Designing a minibinder for an amino-acid N-acetyltransferase

The target is an amino-acid N-acetyltransferase from Burkholderiaceae.

Target sequence: MKIRSAKDDDLVGIKSLLATCELPTEDVTTGLLPGFLVAVDEGAAIVGSVCLEPLGADALLRSLSVALHLRATGLGKSLRLAIEREARASNYGSLWLLTTSTPQFFENHGYSAVKRTDVPDEVRETAQFMRLCPSTAVCMRKHFACAITLRAIERDERLAR

Starting binder sequence: SSRKLLRQLGKLIRKFKKGEATIKDGKKMVKVFEKIAKAMPKDEDFLMNIYFIIVNLFKPYAKKSKKFKKLLEEFEEMFEEFLEKNNQ

Folding the sequences together gives this model.
């Protein structure tokens, strides 16, 4: 299984996978493709996807999907790690997401639930938040703490002097 | 120990921030990171944060030095291999 950036040719395969997973496809256009990563099998079939949608200083993690026959193989974790690496490489401060079925999975990986009243306007105004995800979806946020990590390392070095 | 490795990393970070780092310091930073990752393989967010701290420190040097550009590329490749191995 290989994870790679999406190509224009992948649009149909991505939408087919999302539809099979009962995820929204109507706002998945060629304009969104630069934010997609795909997992492909040996036959070049798209068997996983995940996307970053920019929100200024932050991004929305969306459209995370794994083919039904490949669930529980660790592919979902691999896609999450890959997209988080992309988000850090792009200097986003936080990732946001909406989930109905898997909030515990994301809590185990550094995401925290945010009350809908505390959600920033940039997230609140997305199609995902406004109309595409159920009102029962939990909004979650992961803060990338590179500055906090750097301070902790520098503090330990300073104290050792 | 992990604490000793983090102190070595902090000393190198300071040298890079001052603009005083050499290719030797860059190679040492990669080796220190490898030891930290080996000692703490399950701390993925911590390791990812350190990885990007190092990448961002290397980038200005890589713009001015082919040796640093190659070192950065090798570091990025090594980290991708580490992630693949530890997330199986």
């Amino acid at each position: 299984m290989k994870i790679r950036s999406a190509k224009d040719d992948d649009l149909v395969g991505i939408k087919s996978l999302l539809a099979t997973c009962e995820l929204p496809t109507e706002d998945v256009t060629t304009g969104l493709l630069p934010g997609f990563l795909v997992a492909v099998d040996e036959g070049a079939a798209i068997v996983g996807s995940v996307c970053l949608e920019p929100l200024g200083a932050d991004a929305l993690l969306r459209s995370l999907s794994v083919a039904l026959h490949l669930r529980a193989t660790g592919l979902g974790k691999s896609l999450r790690l890959a997209i988080e690496r992309e988000a850090r490489a792009s200097n986003y401060g936080s990732l946001w997401l909406l989930t109905t079925s898997t909030p515990q999975f994301f809590e185990n990986h550094g995401y925290s639930a945010v009350k809908r009243t505390d959600v920033p306007d940039e997230v609140r105004e997305t199609a995902q938040f406004m109309r595409l995800c159920p009102s029962t979806a939990v909004c979650m946020r992961k803060h990338f703490a590179c500055a906090i990590t750097l301070r902790a390392i520098e503090r330990d070095e300073r104290l050792a002097r | 120990s992990s604490r000793k490795l983090l102190r070595q990393l902090g000393k190198l970070i300071r040298k890079f921030k001052k603009g005083e780092a050499t290719i030797k310091d860059g190679k040492k930073m990669v080796k220190v990171f490898e030891k930290i990752a080996k000692a703490m393989p399950k701390d993925e967010d911590f390791l990812m944060n350190i990885y990007f701290i190092i990448v961002n420190l290397f980038k200005p040097y890589a713009k001015k030095s082919k040796k640093f550009k190659k070192l950065l590329e090798e570091f990025e490749e090594m980290f991708e291999e580490f992630l693949e191995k530890n997330n199986q």

Every structure and outcome here comes from computation, and no affinity has been measured.

What happens when the binder takes R7Q, F46A and I53T together? Arg7 only grazes the target, while Phe46 rests against the target's Thr149, and Ile53 against its Thr149 and Leu150. Predicted affinity is much lower than for the starting design, and the model cannot place the variant reliably. Shrinking two hydrophobic side chains probably leaves this patch poorly covered, though the three substitutions cannot be judged separately.

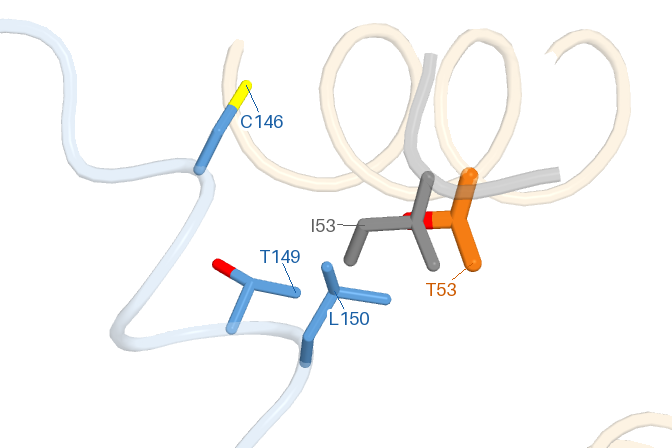
I53T near the target's Cys146, Thr149 and Leu150, with the old side chain in gray, the new one in orange and target residues in blue. Throughout, dashed lines are the polar contacts of just the one model drawn; the description keeps to bonds found in a majority of the models.

How do the conservative substitutions L9I and F52Y fare? Leu9 brushes the target's Ile153, and Phe52 lies against its Arg85, Arg88 and Ala89. The pair is predicted to be very harmful, leaving no trustworthy binding mode. Tyrosine's hydroxyl may lack room, or isoleucine's branching may disturb the binder's first helix.

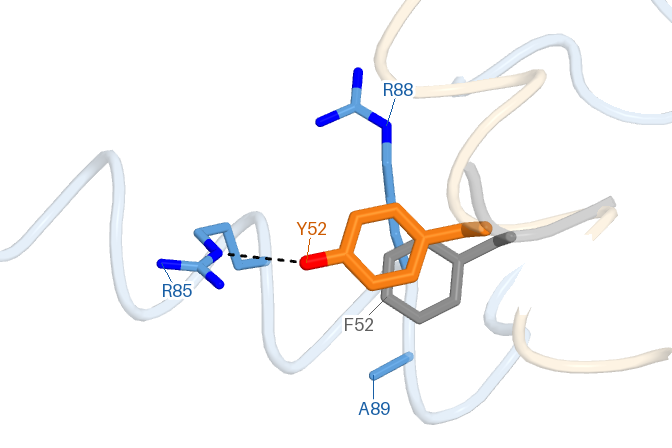
F52Y beside the target's Arg85, Arg88 and Ala89.

What about two phenylalanines, L9F and M48F? Leu9 has its faint contact with the target's Ile153, and Met48 runs along the target's Arg85 and Arg88. This variant underperforms badly in silico, and its position on the target is uncertain. A rigid ring may be unable to follow the arginine side chains as flexible methionine does, although L9F could also be responsible.

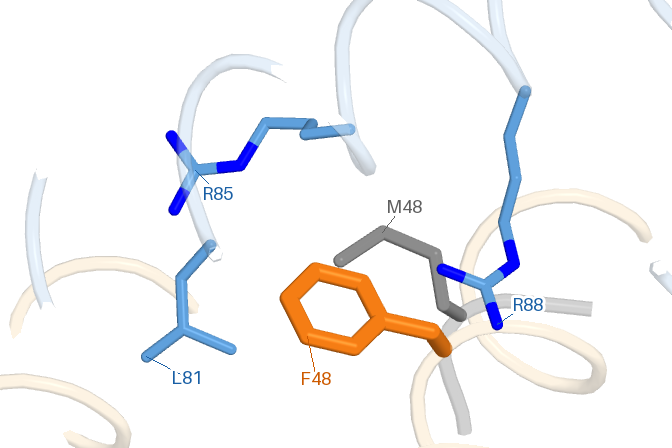
M48F with the target's Leu81, Arg85 and Arg88.

Where do E44D, N49Q and E80K lead? Glu44 forms a salt bridge with the target's Arg80, and Glu80 sits at the fringe of its Arg85. Asn49 hydrogen-bonds to the target's Arg88 and Thr149 and packs against Cys146 and Thr149. By the model, the variant is far less likely to bind, and no dependable complex emerges. Hydrogen bonds and salt bridges are sensitive to reach, so one methylene more or less could matter, as could a lysine facing an arginine.

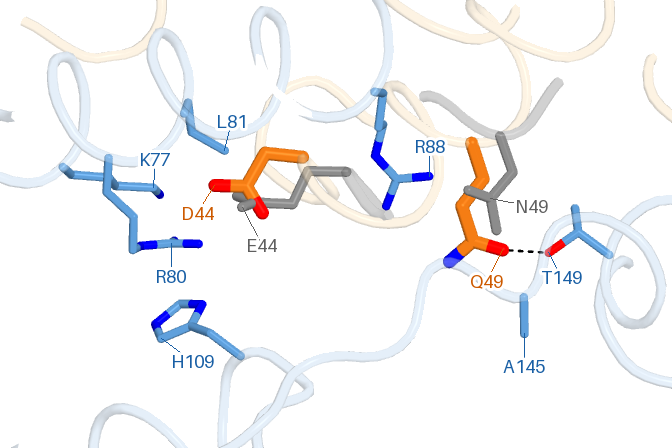
N49Q and E44D among target residues including Arg80, Arg88 and Thr149.

What comes of the more polar L6S and M48R? Leu6 lightly touches the target's Ile153, while Met48 covers its Arg85 and Arg88. Predicted affinity falls sharply, with no convincing docked structure. Arg48 would bring positive charge up against two arginines, and serine would give up hydrophobic surface, so either is a plausible cause.

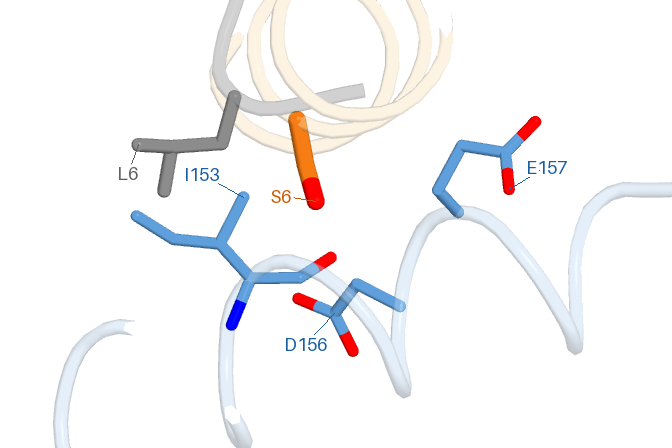
L6S, overlaid on the earlier design's pose, near the target's Ile153, Asp156 and Glu157.

Do G10A and R14K make a difference? Gly10 just meets the target's Ile153 and Glu157, and Arg14 pairs with that glutamate while lying near the target's Arg161. The variant is less likely to bind, by the model, and its placement is unreliable. The added methyl may crowd the target, or lysine may not reproduce arginine's hydrogen bonds despite sharing its charge.

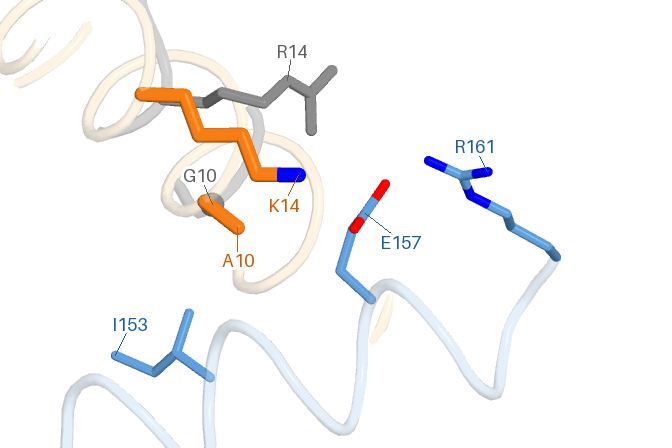
G10A and R14K facing the target's Ile153, Glu157 and Arg161.

How does the interface respond to D45W and I50F? Asp45 makes salt bridges to the target's Arg88 and Lys142, though the target's Glu84 is also close, and Ile50 leans on its Ile153. These substitutions are predicted to be strongly harmful, and the model settles on no clear arrangement. Tryptophan cannot make those salt bridges, and both rings may be too bulky here.

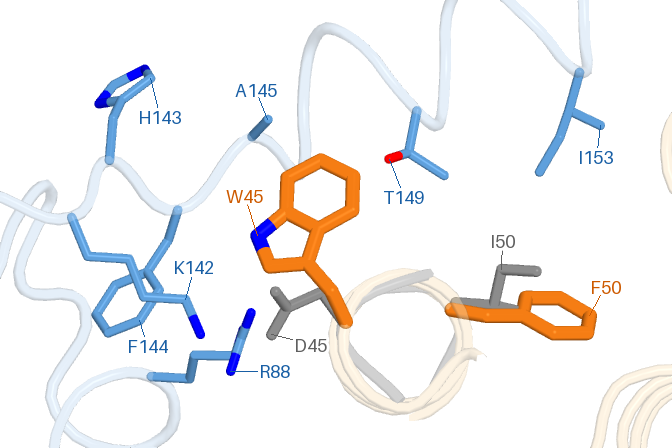
D45W and I50F, overlaid on the earlier design's pose, with target residues including Arg88, Lys142 and Ile153.

And what of F46L with Y51H? Phe46 contacts the target's Thr149, whereas Tyr51 has no lasting contact with the target. Predicted affinity is higher, and this variant becomes the best design so far. Leu46 now packs against the target's Leu159, and His51 grazes its Arg85. The binder's Leu6 also settles onto Ile153 and Leu159, and its Arg14 hydrogen-bonds to the backbone of the target's Glu154, although Phe52 loses touch with Arg85. Leucine may let a small hydrophobic cluster form around Leu159 while keeping bulk that alanine lacks, but His51 could share the credit.

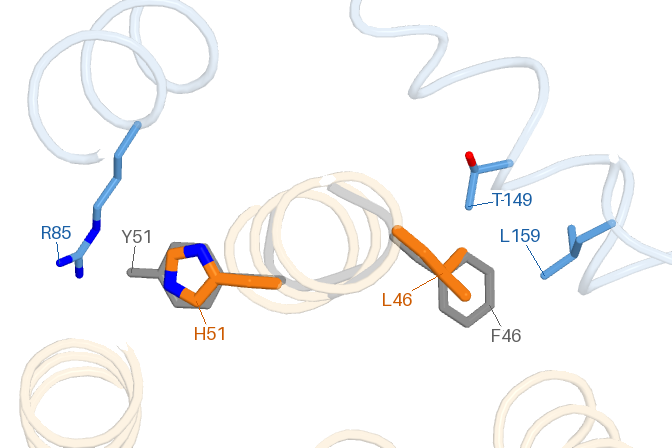
F46L and Y51H with the target's Arg85, Thr149 and Leu159.

Building on that design, what do R3K, L9E and E76K do? Arg3 holds the target's Asp156 by a salt bridge and a backbone hydrogen bond, with the target's Arg158 nearby. Leu9 now packs against the target's Ile153, and Glu76 pairs with its Arg85. The variant falls far short in silico and has no credible pose. A charge in a hydrophobic contact and a charge reversal beside Arg85 are both likely liabilities, so little can be said about R3K itself.

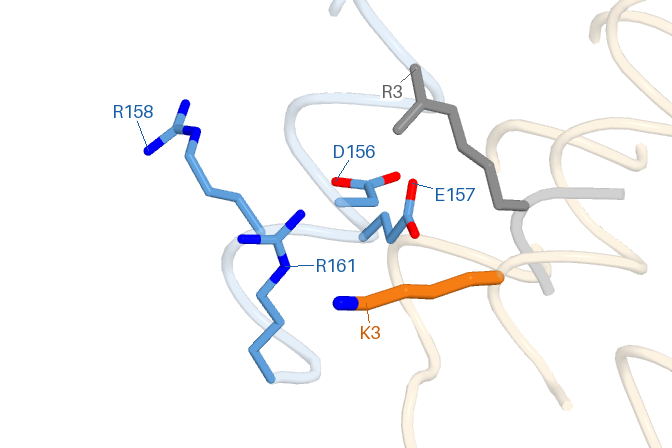
R3K near the target's Asp156, Glu157, Arg158 and Arg161.

What follows from A37M and F52A? Ala37 makes no steady contact with the target, while Phe52 now lies against its Arg88, Ala89 and Cys146. The pair is predicted to be helpful, and both substitutions join the best design so far. Ala52 keeps only the contact with Arg88, and Met37 stays clear of the target. The contacts alone do not explain the gain. Less bulk at position 52 might let the helix seat more comfortably, which would fit the earlier tyrosine result, or Met37 might act within the binder.

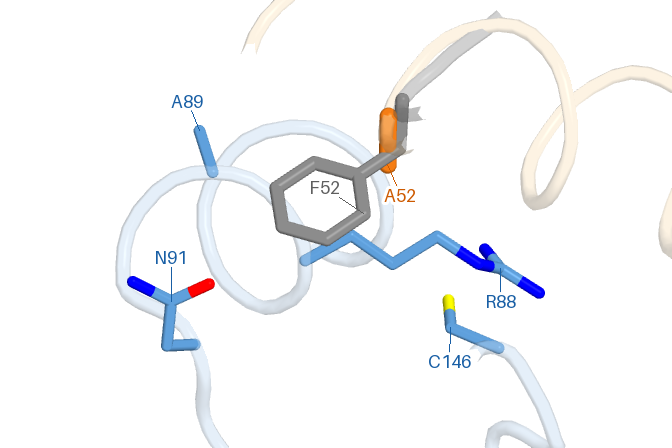
F52A beside the target's Arg88, Ala89, Asn91 and Cys146.

What is the effect of R14S and I50Y? Arg14 hydrogen-bonds to the backbone of the target's Glu154, and Ile50 packs against its Ile153. Predicted affinity drops a long way. Ser14 no longer holds the target, Tyr50 touches the target's Ile148 and hydrogen-bonds to its Asp156, and the binder shifts. Its Arg3 and Arg7 pick up the target's Glu157, but Arg3 lets go of Asp156 and Leu6 leaves Ile153. The ring may be displacing the binder, showing how a new hydrogen bond can come at the expense of the overall fit.

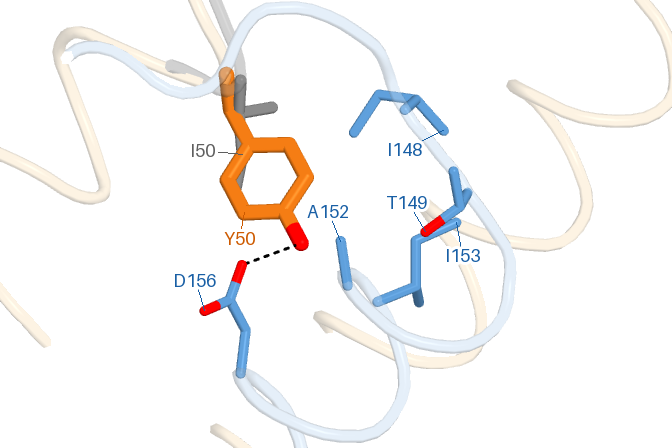
I50Y among target residues including Ile148, Ile153 and Asp156.

How do L9I and N49Q behave when combined with F79L? Leu9 sits on the target's Ile153, Asn49 bonds to its Arg88 and Thr149, and Phe79 skims its Arg85. Binding is much less likely, by the model, which finds no reliable placement. Both L9I and N49Q have now appeared with different partners and equally poor results, casting suspicion on each without isolating either.

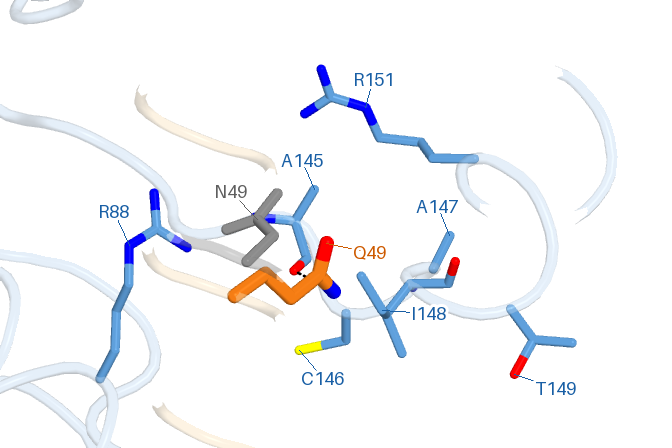
N49Q with target residues including Arg88, Cys146 and Thr149.

Does anything change with D43E and E77K? Neither Asp43, in a binder loop, nor Glu77, on its fourth helix, touches the target steadily. The pair is predicted to be harmless but brings no clear gain, so it is not kept. Glu43 just reaches the target's Arg161, and Lys77 makes no steady contact. Both positions are probably peripheral enough to tolerate these changes.

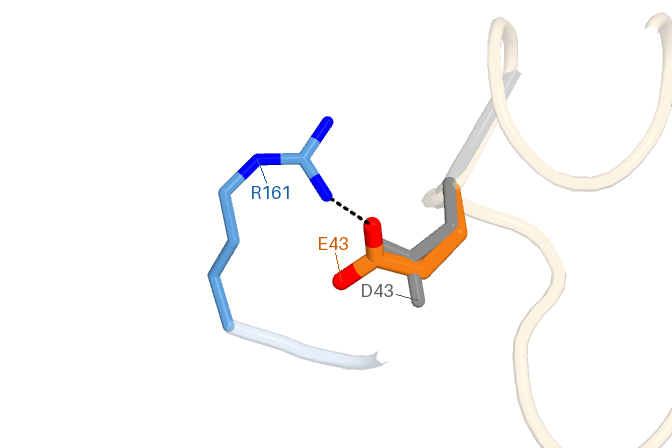
D43E near the target's Arg161.

What happens with M48K and E76D? Met48 packs along the target's Glu84, Arg85 and Arg88, and Glu76 engages Arg85 through a salt bridge and a backbone hydrogen bond. The variant underperforms by a wide margin in silico. Lys48 touches only Arg88, putting like charges together, and Asp76 loses its hold on the target. The binder's Glu44 also parts from the target's Arg80 and Leu81. This basic patch appears to suit a flexible, neutral chain at position 48 and an acid with glutamate's reach at 76.

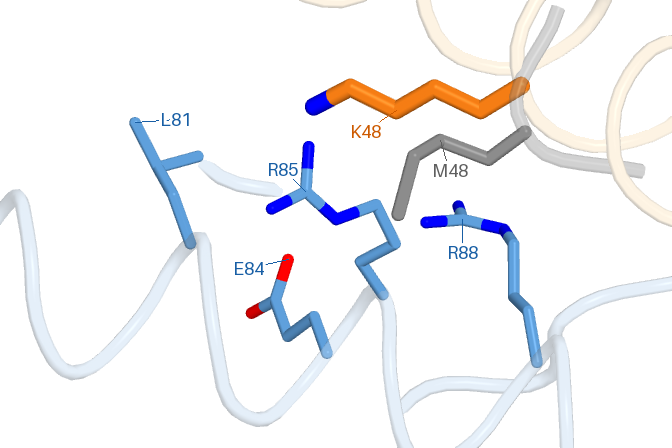
M48K facing the target's Leu81, Glu84, Arg85 and Arg88.

How about L6Y and N87Q? Leu6 spans the target's Ile153 and Leu159. Asn87 rests against the target's Lys77 and Ser78, hydrogen-bonding to Ser78 and the backbone of Gly74. Predicted affinity is lower. Tyr6 retains only Leu159, Gln87 merely brushes its former partners, and the binder's Arg3 and Arg7 lose their salt bridges to the target's Asp156. Both larger side chains may fit less neatly, with tyrosine perhaps nudging the first helix away.

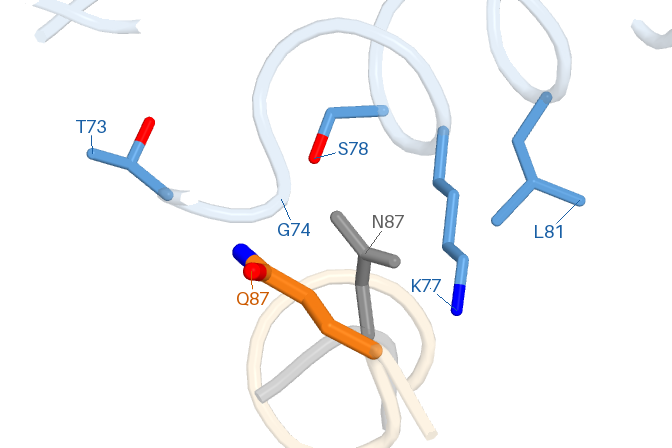
N87Q near target residues including Gly74, Lys77 and Ser78.

What do two valines, N49V and K59V, bring? Asn49 has its hydrogen bonds to the target's Arg88 and Thr149, while Lys59 only glances off its Ala89. The model predicts severe harm and offers no dependable complex. Valine's side chain cannot hydrogen-bond, and it is a poor helix former. Together with the glutamine variants, this suggests that position 49 needs both asparagine's amide and its length.

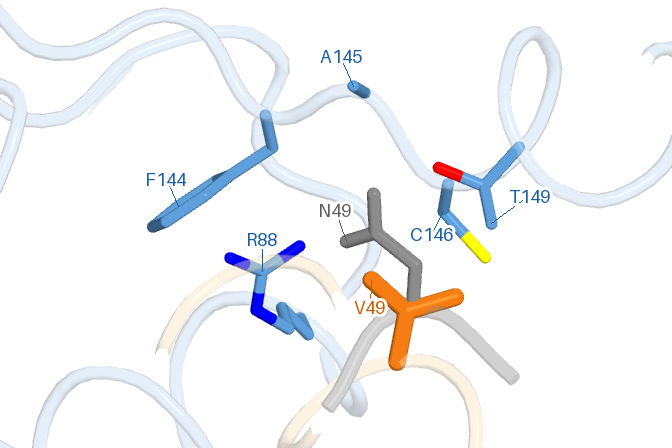
N49V with target residues including Arg88, Cys146 and Thr149.

How does the design fare with K17M, I53K and E80W? Lys17 forms a salt bridge with the target's Glu154, Ile53 covers its Thr149 and Leu150, and Glu80 now pairs with its Arg85. This variant is far less likely to bind, by the model. Met17 has no steady contact, Lys53 keeps only Leu150, and Trp80 lies against the target's Ala82. The binder's His51 and Asn56 gain hydrogen bonds, but its Arg3 loses the target's Asp156. The new contacts apparently cannot repay the lost salt bridges and hydrophobic packing.

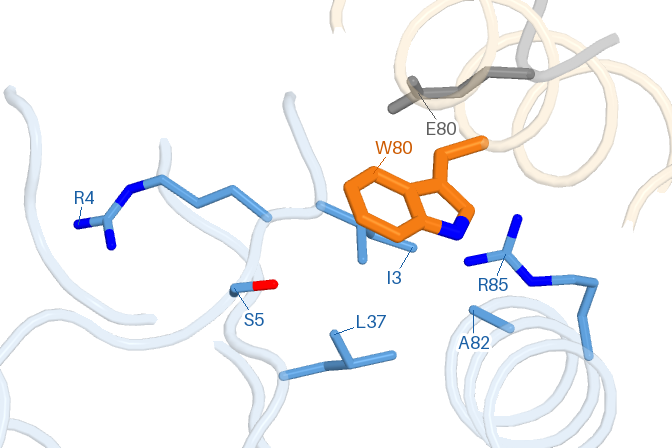
E80W among target residues including Ala82 and Arg85.

What results from S2E, E81K and E84K? In the binder, none of Ser2, Glu81 and Glu84 makes steady contact with the target. The variant outperforms the best design so far in silico and replaces it. Glu2 forms a salt bridge with the target's Arg161, and the binder's Met40 packs against the same arginine, while Asn87 loses some packing with the target's Ser78. The new charge pair is the most visible explanation, although the lysines, which stay off the target, could contribute indirectly.

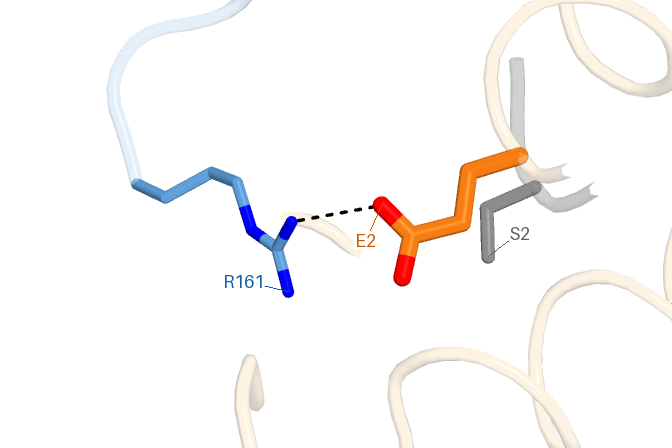
S2E beside the target's Arg161.

That variant is the best overall, carrying S2E, A37M, F46L, Y51H, F52A, E81K and E84K. Its predicted affinity is far higher than the starting design's, and its interface is modelled with confidence.

Final binder sequence: SERKLLRQLGKLIRKFKKGEATIKDGKKMVKVFEKIMKAMPKDEDLLMNIHAIIVNLFKPYAKKSKKFKKLLEEFEEMFEKFLKKNNQ

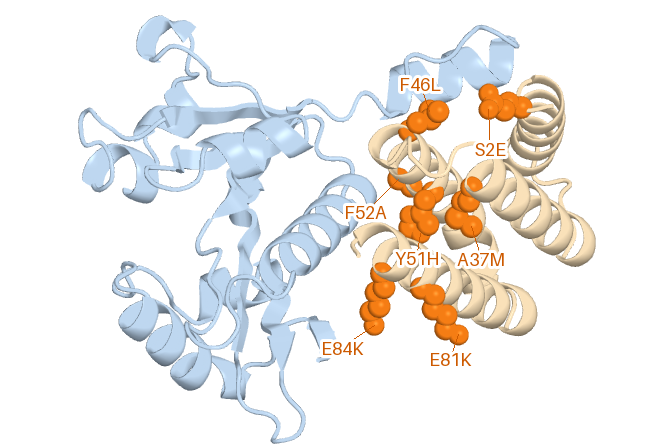
The whole final complex, with the target in pale blue, the binder in pale orange and side chains that differ from the start as orange spheres.

So what does this target want from a binder? Since substitutions always came in groups, the preferences at single positions are inferences. The predictions favor aliphatic side chains over the target's Thr149, Leu150, Ile153 and Leu159, supplied by the binder's Leu6, Leu9, Ile13, Leu46, Ile50 and Ile53. Beside these, they favor Asn49 bonding to the target's Arg88 and Thr149, with flexible Met48 and small Ala52 against Arg88.

Around that center, they favor complementary charges. The binder's Glu44 meets the target's Arg80, Asp45 meets Arg88 and Lys142, Glu76 and Glu80 meet Arg85, and Glu2 and Asp43 meet Arg161. The binder's Arg3, Arg7, Arg14 and Lys17 engage the target's Glu154 and Asp156, and its Asn87 bonds to the target's Ser78.

The predictions argue against aromatic rings at binder positions 6, 9, 45, 48, 50 and 52, positive charge at 48, 76 and 80, and polar residues in the hydrophobic patch. They also discourage replacing Asn49 or shortening Glu76, because even a close chemical relative may have the wrong reach.